# Reading an antibody interface with a DUF1027 protein

The starting design is an antibody Fv modelled against a DUF1027 domain-containing protein from Bacillales. All structures here are computed, and mutants are judged by predictions about their interfaces, not by measured affinity.

Target sequence: MFEVDGQTYNVVEDYRDGFNEEAFKQRYSDILGKYDFIVGDWGYDQLRLKGFYDDQNNKATFDTKASTINDYLLEYCNFGCAYFIVQRVEK

Starting design: VH: QVQLVQSGAEVKKPGSSVKVSCKASGYTFYSHRINWVRQAPGQGLEWMGWINLILGLNYYNPKFKGRVTITADKSTSTAYMELSSLRSEDTAVYYCARTLGSIFRAYWGQGTTVTVSS VL: DIVMTQSPDSLAVSLGERATINCRSSQSLTDRNGNTFFEWYQQKPGQPPKLLIYKASNLDSGVPDRFSGSGSGTDFTLTISSLQAEDVAVYYCFHYYVLPLTFGGGTKVEIK

Folding the sequences together gives this model.
């Protein structure tokens, strides 16, 4: 578990050592705090962060549902890049 | 410590399906990937796919195109691998393996022998 | 798919002598930062595989220091400096650079 901007996160997936806490904090913005999950990928040699909602969250749209994370990773890094997924911990 | 205990040996006919279980104890397996790897008699190891239980995300080796389904049951700490449309070349020992963190340092189950014969 | 080619297929070595196993990948397993996504596994008869070496050269906890790994890119070597009786096994190389994950064909090590 780690903290950023008053939010607590747990790393729930890490592929090819993709997770780097310092890099995550550097790229983090407060708009990401609303999401249930954040996916980070290194598809273009710079960390890119994208937020996703749990599928049952009423804020989820067709392209922010967590069930679409595999489609995102396939499209943007063809599962050939380092990536990670963090989950926001509820208090 | 962490233990992965698999279901017992099975004998199956061609065209049927098999479902192998893998029960985890020691740690919550929800925070890691569960992989399935098989080994035909006298042959090497073949990765079949994985599941992340928190997200429900699966990846399957394309070699098994549409024949493999990997699931889990959080209430029993058990992962499952189902292989359908069995052929004689599916005769193998099937292993489950848990990876820790970002390094692929798997803890392995004892293996389940599946024999496909007519 | 990345093909992992091991040599030799089998190896007979006298107790106390050096055993050397090679693995070549069809693509580099080393990223731009120098990280290598390559492992060595040991499998004894009737047992599941056991991790020996991760990231090409790091010994897993509890692995005897007679085991060592080297290499980067496409060429990797596992060395057993002084073969012991308990080292009789099949050794597999493995990558996790891209999906699907693949193993080498194995190298059987025996006592001469």
């Amino acid at each position: 578990m780690f903290e950023v901007d008053g939010q607590t996160y747990n790393v729930v997936e890490d592929y090819r050592d993709g997770f780097n806490e310092e890099a995550f904090k550097q790229r983090y913005s407060d708009i990401l705090g609303k999401y249930d999950f954040i996916v980070g990928d290194w598809g273009y040699d710079q960390l890119r962060l994208k937020g996703f909602y749990d599928d049952q969250n009423n804020k989820a749209t067709f392209d922010t549902k967590a069930s679409t994370i595999n489609d995102y990773l396939l499209e943007y890094c063809n599962f050939g890049c380092a990536y990670f997924i963090v989950q926001r911990v509820e208090k | 410590q962490v233990q992965l205990v698999q279901s017992g040996a099975e004998v199956k006919k061609p065209g049927s399906s098999v479902k192998v279980s893998c029960k985890a104890s020691g740690y919550t397996f929800y925070s890691h990937r569960i992989n399935w790897v098989r080994q035909a008699p006298g042959q090497g190891l073949e990765w079949m796919g994985w599941i992340n239980l928190i997200l429900g995300l699966n990846y399957y080796n394309p070699k098994f195109k549409g024949r493999v389904t990997i699931t889990a049951d959080k209430s029993t700490s058990t992962a499952y691998m189902e292989l359908s449309s069995l052929r004689s070349e599916d005769t193998a020992v099937y292993y489950c393996a848990r990876t820790l963190g970002s390094i692929f340092r798997a803890y392995w189950g004892q293996g389940t022998t599946v024999t496909v014969s007519s | 798919d990345i093909v992992m080619t091991q040599s030799p297929d089998s190896l007979a070595v006298s107790l106390g002598e050096r055993a050397t196993i090679n693995c070549r990948s069809s693509q580099s397993l080393t990223d731009r930062n120098g990280n290598t996504f390559f492992e060595w596994y040991q499998q004894k008869p009737g047992q599941p595989p056991k991790l020996l070496i991760y990231k090409a050269s790091n010994l897993d906890s509890g692995v005897p220091d007679r085991f060592s790994g080297s290499g980067s890119g496409t060429d990797f070597t596992l060395t057993i400096s002084s073969l012991q009786a308990e080292d009789v096994a099949v050794y597999y190389c493995f990558h996790y650079y891209v999906l699907p994950l693949t193993f080498g064909g194995g190298t059987k090590v025996e006592i001469k």

Antibody residues carry a VH or VL prefix and are numbered sequentially along each chain.

The heavy chain meets a target strand, where VH N52 hydrogen-bonds to E13 and the V12 backbone, VH R33 contacts E13 and D14, and VH W50 rests on Y15. VH L55 lies against target F37, I85 and V12, VH L57 against target I69 and N70, and VH Y59 against target F79.

The backbone of VL Y96, Y97 and V98 hydrogen-bonds to target Y15, while VL F37 and Y97 lean on target R16. Salt bridges join VL R32 to target D45 and VL K55 to target D17.

Each mutant is built on and compared with the incumbent, the best design so far.

## 1. VH L57Y

What happens when VH L57 in CDR-H2 becomes tyrosine?

Predicted affinity decreases sharply. The leucine sits against I69 and N70 on a target helix, and a larger aromatic ring may not fit there. This is only an inference, since the mutant has no reliable pose.

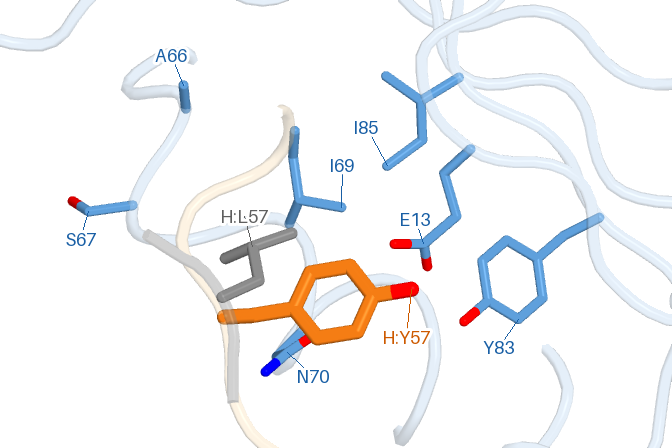
VH L57Y is overlaid on the earlier pose near target I69 and N70, with the old side chain gray, the new one orange and target residues blue. Here and below, any dashes link polar atoms that lie close in one sampled model; the text counts only contacts that most of the models share.

## 2. VH S102R, VL R32K and VL Y97D

How do these swaps in CDR-H3, L1 and L3 fare together?

The mutant ranks far lower and cannot be placed confidently. In the incumbent, VH S102 hydrogen-bonds to target D17, VL R32 pairs with target D45, and VL Y97 lies against target R16. This comparison alone cannot divide the blame.

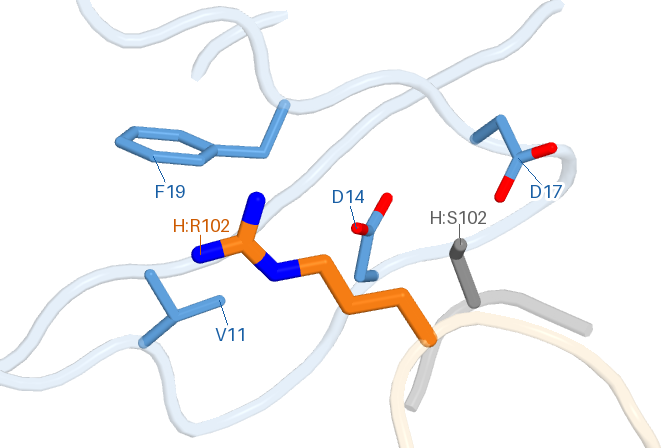
VH S102R is shown with target D14 and D17.

## 3. VL Y97D

What does the CDR-L3 aspartate do by itself?

It is predicted to weaken binding greatly. An acid beside target R16 might look attractive, but tyrosine offers that arginine a broad surface while its backbone bonds to target Y15 and R16. No dependable pose remains, which suggests that charge cannot substitute for the ring.

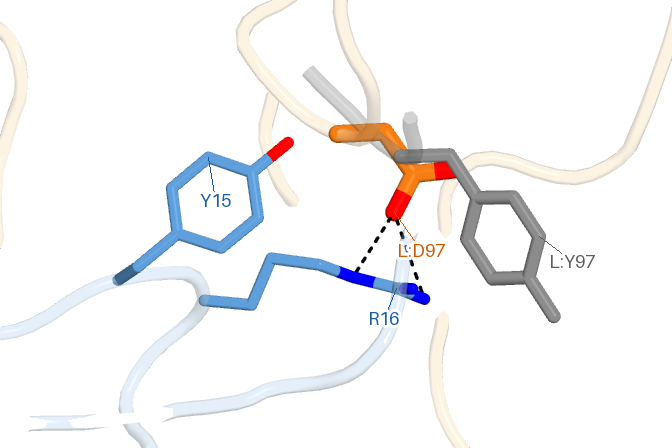
VL Y97D appears beside target Y15 and R16.

## 4. VL Y97D and VL L99D

What if CDR-L3 takes two aspartates?

Predicted binding is much weaker, and the pose is uncertain. VL L99 normally covers target Y15 and F79, aromatic neighbours ill suited to a charged group. Because VL Y97D is so damaging alone, the second swap's own cost is unknown.

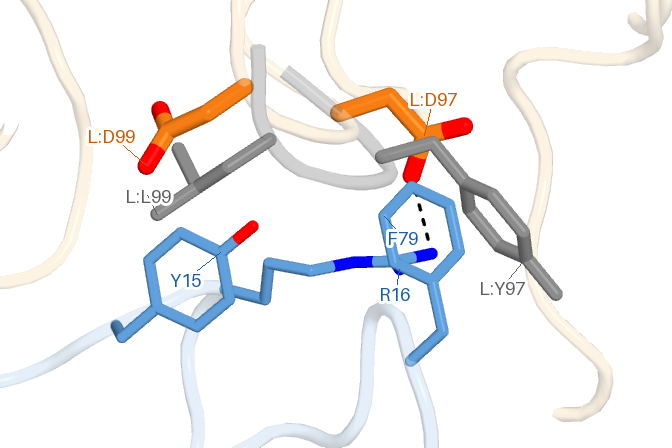
VL Y97D and L99D are drawn with target Y15, R16 and F79.

## 5. VH N52S and VH L57N

How does CDR-H2 respond to serine and asparagine at these positions?

The pair is predicted to impair binding severely, leaving no trustworthy pose. Serine may be too short for the bonds VH N52 makes to target V12 and E13, and asparagine lacks the greasy surface VH L57 presents to the helix. Either could be responsible.

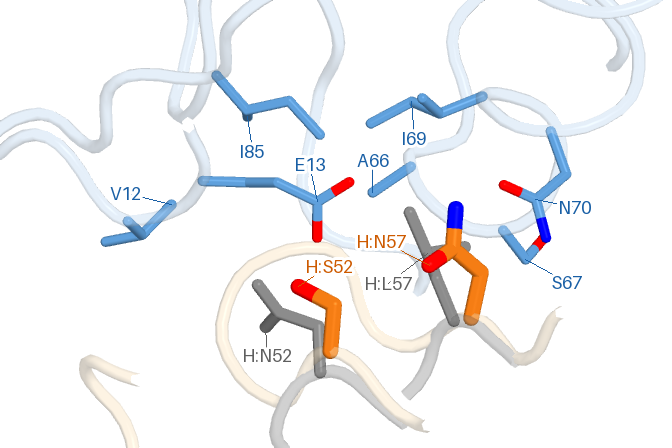
VH L57N and N52S are laid onto the earlier pose near target V12, E13, I69 and N70.

## 6. VH L57K and VH G101Y

What follows from a lysine in CDR-H2 and a tyrosine in CDR-H3?

Predicted affinity decreases steeply. Lysine brings charge to where VH L57 meets target I69, and tyrosine adds bulk where VH G101 only grazes target D14. Both are plausible problems, but the pose is too uncertain to confirm either.

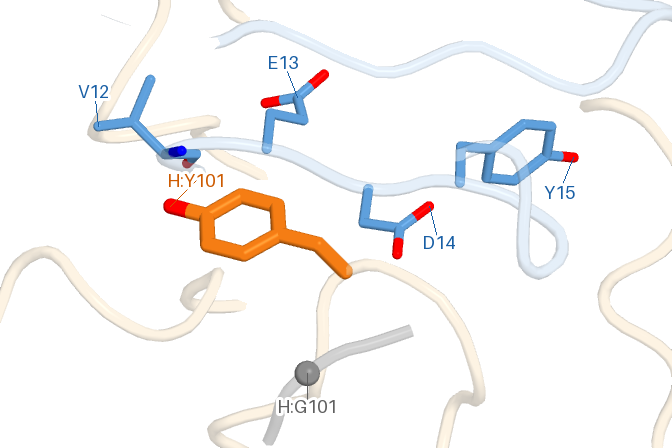
VH G101Y is overlaid on the earlier pose beside target E13, D14 and Y15.

## 7. VH N52K and VL F37W

How do larger side chains in CDR-H2 and L1 compare with the originals?

This mutant ranks lower, so the starting design remains the incumbent. Lysine probably cannot reproduce the bonds from VH N52 to target V12 and E13, while tryptophan enlarges the ring facing target R16. No reliable structure shows which matters.

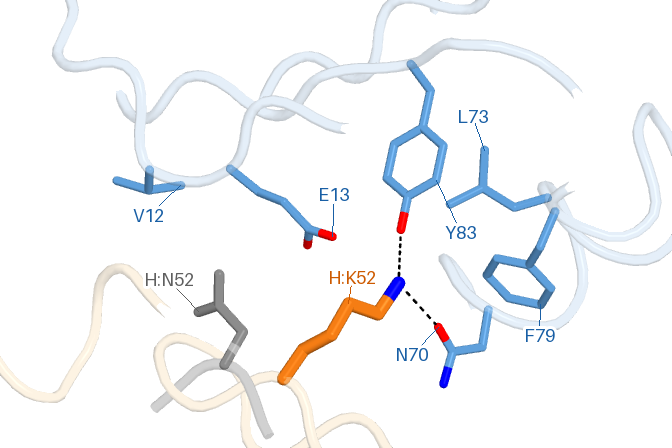
VH N52K is shown among target V12, E13, N70 and Y83.

## 8. VH H32N, VH N58A and VL V98T

What comes of these swaps across CDR-H1, H2 and L3?

Predicted affinity increases, and all three are carried forward. VL T98 hydrogen-bonds to the backbone of target F79, whereas valine touches target G80 and makes a backbone bond to Y15. Threonine has much the same shape but adds a hydroxyl, which may suit this loop.

VH A58 keeps the bond to target N70, which runs through the antibody backbone and needs no asparagine. VH N32 brushes target V12, where histidine has no lasting contact. No single swap can be credited.

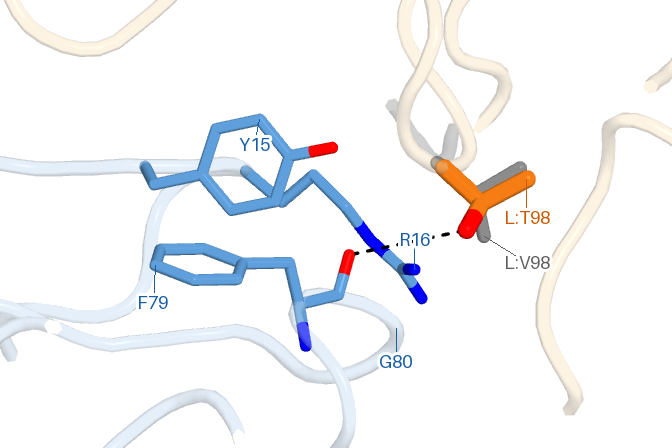
VL V98T appears with target Y15, R16, F79 and G80.

## 9. VH Y30N and VH F104Q

What happens when aromatics in CDR-H1 and H3 become amides?

The mutant ranks higher and becomes the incumbent. Neither ring has a steady target contact; afterwards VH N30 only skims target V11, E13 and D14, and VH Q104 remains unengaged. Meanwhile VH L55 loses target V12, and VH S102 loses its packing on target D14 and its bond to D17. The contacts do not explain the gain.

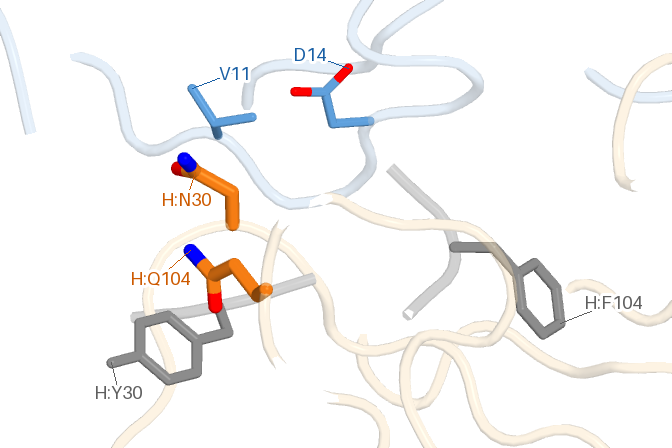
VH Y30N and F104Q are shown near target V11 and D14, with the old binder laid onto the new pose.

## 10. VH L55V

What is the effect of shortening this CDR-H2 leucine?

The swap is predicted to strengthen binding and is kept. Valine sits on the same target strand residues, F37 and I85, while VH R33 loses its bond to the target D14 backbone. A compact hydrophobe may fit more comfortably, though the contacts do not establish that.

In this incumbent, VH N32 bonds to the target V12 backbone, and the VL T98 backbone bonds to target Y15.

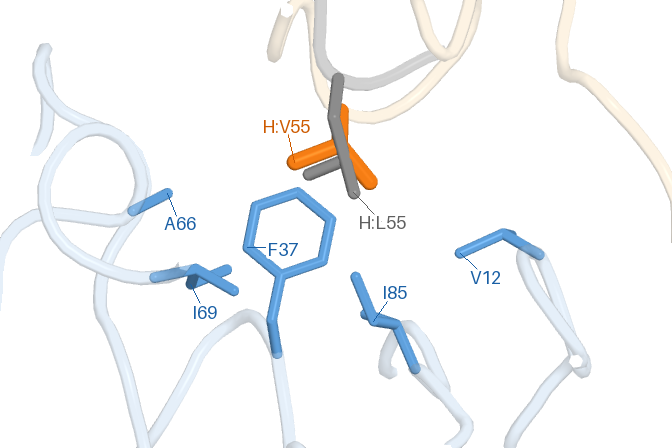
VH L55V is drawn with target V12, F37 and I85.

## 11. VL F37W, VL Y96W and VL L99P

How do CDR-L1 and L3 take two tryptophans and a proline?

Predicted binding is far weaker. VL W37 reaches target D17 as well as R16, and VL P99 still touches target F79. However, VL W96 trades the tyrosine's R16 contact for packing on target Y15, and both it and VL T98 lose their backbone bonds to Y15. Added bulk or proline's rigidity may distort the loop.

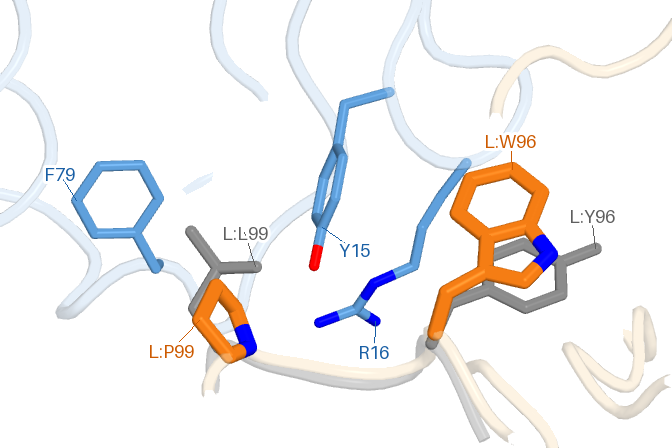
VL Y96W and L99P appear with target Y15, R16 and F79.

## 12. VL F37W and VL Y97L

What if the CDR-L1 tryptophan comes with a CDR-L3 leucine?

The combination ranks much lower. VL L97 keeps the backbone bonds to target Y15 and R16 but no longer lies against the arginine, and VL T98 loses its bonds to target Y15 and F79. New contacts from VL W37 and VH S102 to target D17 do not compensate. This fits a need for the VL Y97 ring, although the leucine is not tested alone.

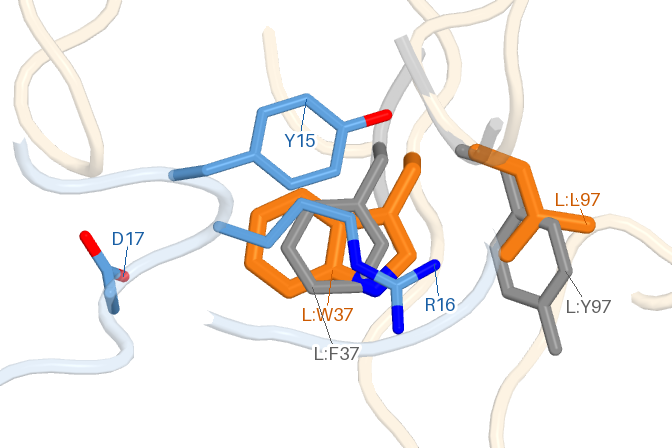
VL Y97L and F37W are shown with target Y15, R16 and D17.

## 13. VH R33M, VH I54E and VL L101F

Where do these swaps in CDR-H1, H2 and L3 leave the design?

Predicted affinity decreases greatly, and no convincing pose emerges. In the incumbent, VH R33 forms a salt bridge with target E13, VH I54 covers target V12, and VL L101 has no stable contact. Removing a positive charge and adding a negative one near an acidic strand is a plausible, unproven cause.

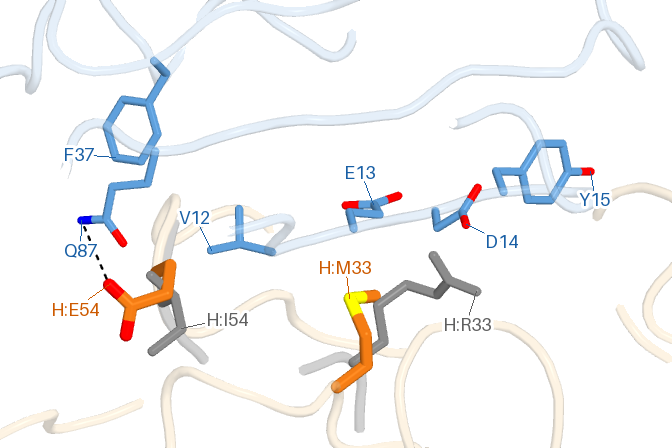
VH I54E and R33M are drawn with target V12, E13 and D14.

## 14. VH G101S

What does a small side chain do at this CDR-H3 glycine?

It is predicted to impair binding. Serine gains a hydrogen bond to the target D14 backbone, where glycine has no steady contact, but VL Y96 stops packing against target R16. The new bond may be worth less than the arrangement it disturbs.

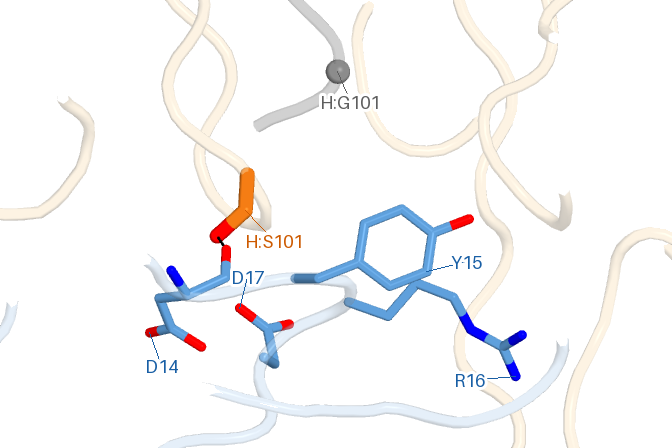
VH G101S is shown near target D14 and R16, with the old binder laid onto the new pose.

## 15. VH Y59N, VL Y96F and VL L99D

How do these CDR-H2 and L3 swaps play out?

They are predicted to weaken binding substantially. VH Y59 and VL L99 both rest on target F79, whereas their polar replacements merely graze target N70 and Y15, respectively. The pose shifts: VL F96 lacks the tyrosine's contacts, VH W50 and VL T98 lose their hold on target Y15, and VH L57 leaves target S67. Uncovering F79 may drive the shift, but the swaps are not separated.

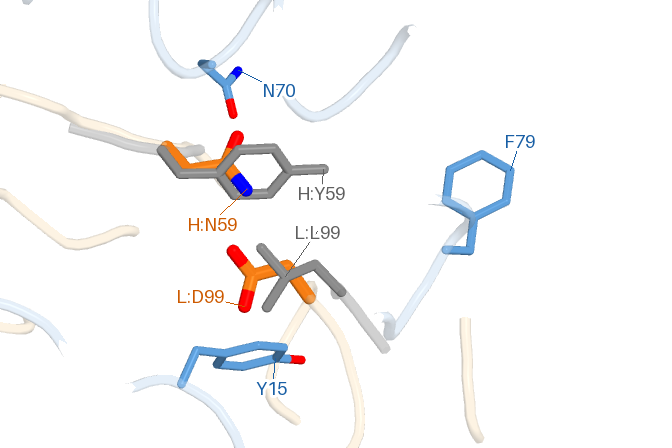
VL L99D and VH Y59N appear with target Y15, N70 and F79.

## 16. VL Y96W

How does this CDR-L3 tryptophan fare alone?

It ranks far lower than the incumbent. The larger ring still meets target R16, but the residue's backbone bond to target Y15 disappears, as does the bond from VH N32 to target V12. Both mutants carrying VL W96 lose that Y15 bond, suggesting that tryptophan displaces the loop backbone.

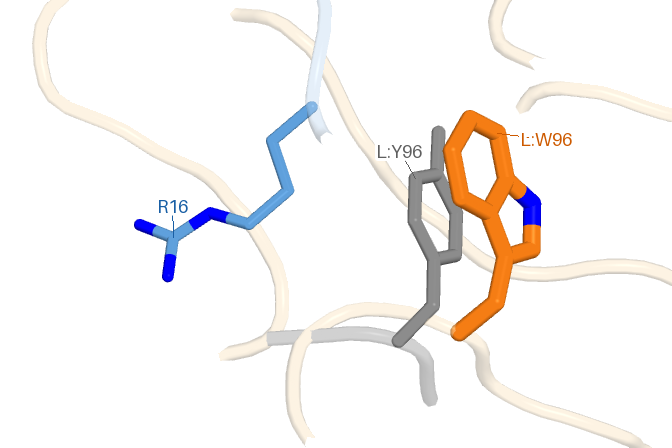
VL Y96W is shown beside target R16.

## What this target wants from a binder

The best design overall is mutant 10, which ranks far higher than the start. It carries VH Y30N, H32N, L55V, N58A and F104Q, plus VL V98T, and its interface is predicted with confidence.

Final design: VH: QVQLVQSGAEVKKPGSSVKVSCKASGYTFNSNRINWVRQAPGQGLEWMGWINLIVGLAYYNPKFKGRVTITADKSTSTAYMELSSLRSEDTAVYYCARTLGSIQRAYWGQGTTVTVSS VL: DIVMTQSPDSLAVSLGERATINCRSSQSLTDRNGNTFFEWYQQKPGQPPKLLIYKASNLDSGVPDRFSGSGSGTDFTLTISSLQAEDVAVYYCFHYYTLPLTFGGGTKVEIK

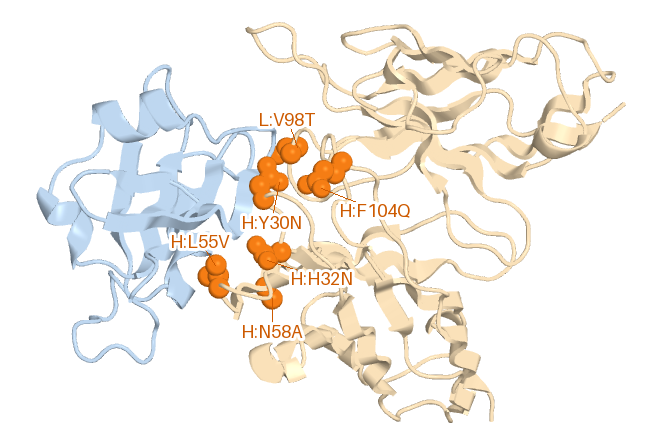
The final complex shows the target in pale blue and the binder in pale orange, with side chains that differ from the start as orange spheres.

Around target Y15 and R16, the predictions favor tyrosines at VL 96 and 97, supported by VL F37 and VH W50, with the CDR-L3 backbone bonds intact. Target F79 appears to want aromatic or aliphatic cover from VH Y59 and VL L99, and its backbone offers a bond to VL T98.

Along target V12 and E13, the favored design uses short amides at VH 32 and 52, a positive charge at VH 33 and a hydrophobe at VH 54. Valine at VH 55 suits target F37 and I85, and leucine at VH 57 suits the helix. VL R32 and K55 supply positive partners for target D45 and D17.

The predictions argue most directly against tyrosine at VH 57, serine at VH 101, tryptophan at VL 96 and aspartate at VL 97, each tested alone. Combined swaps also caution against polar or charged replacements for the hydrophobic contacts. An added contact is no guarantee of stronger predicted binding, especially when the grip on target Y15 and R16 loosens.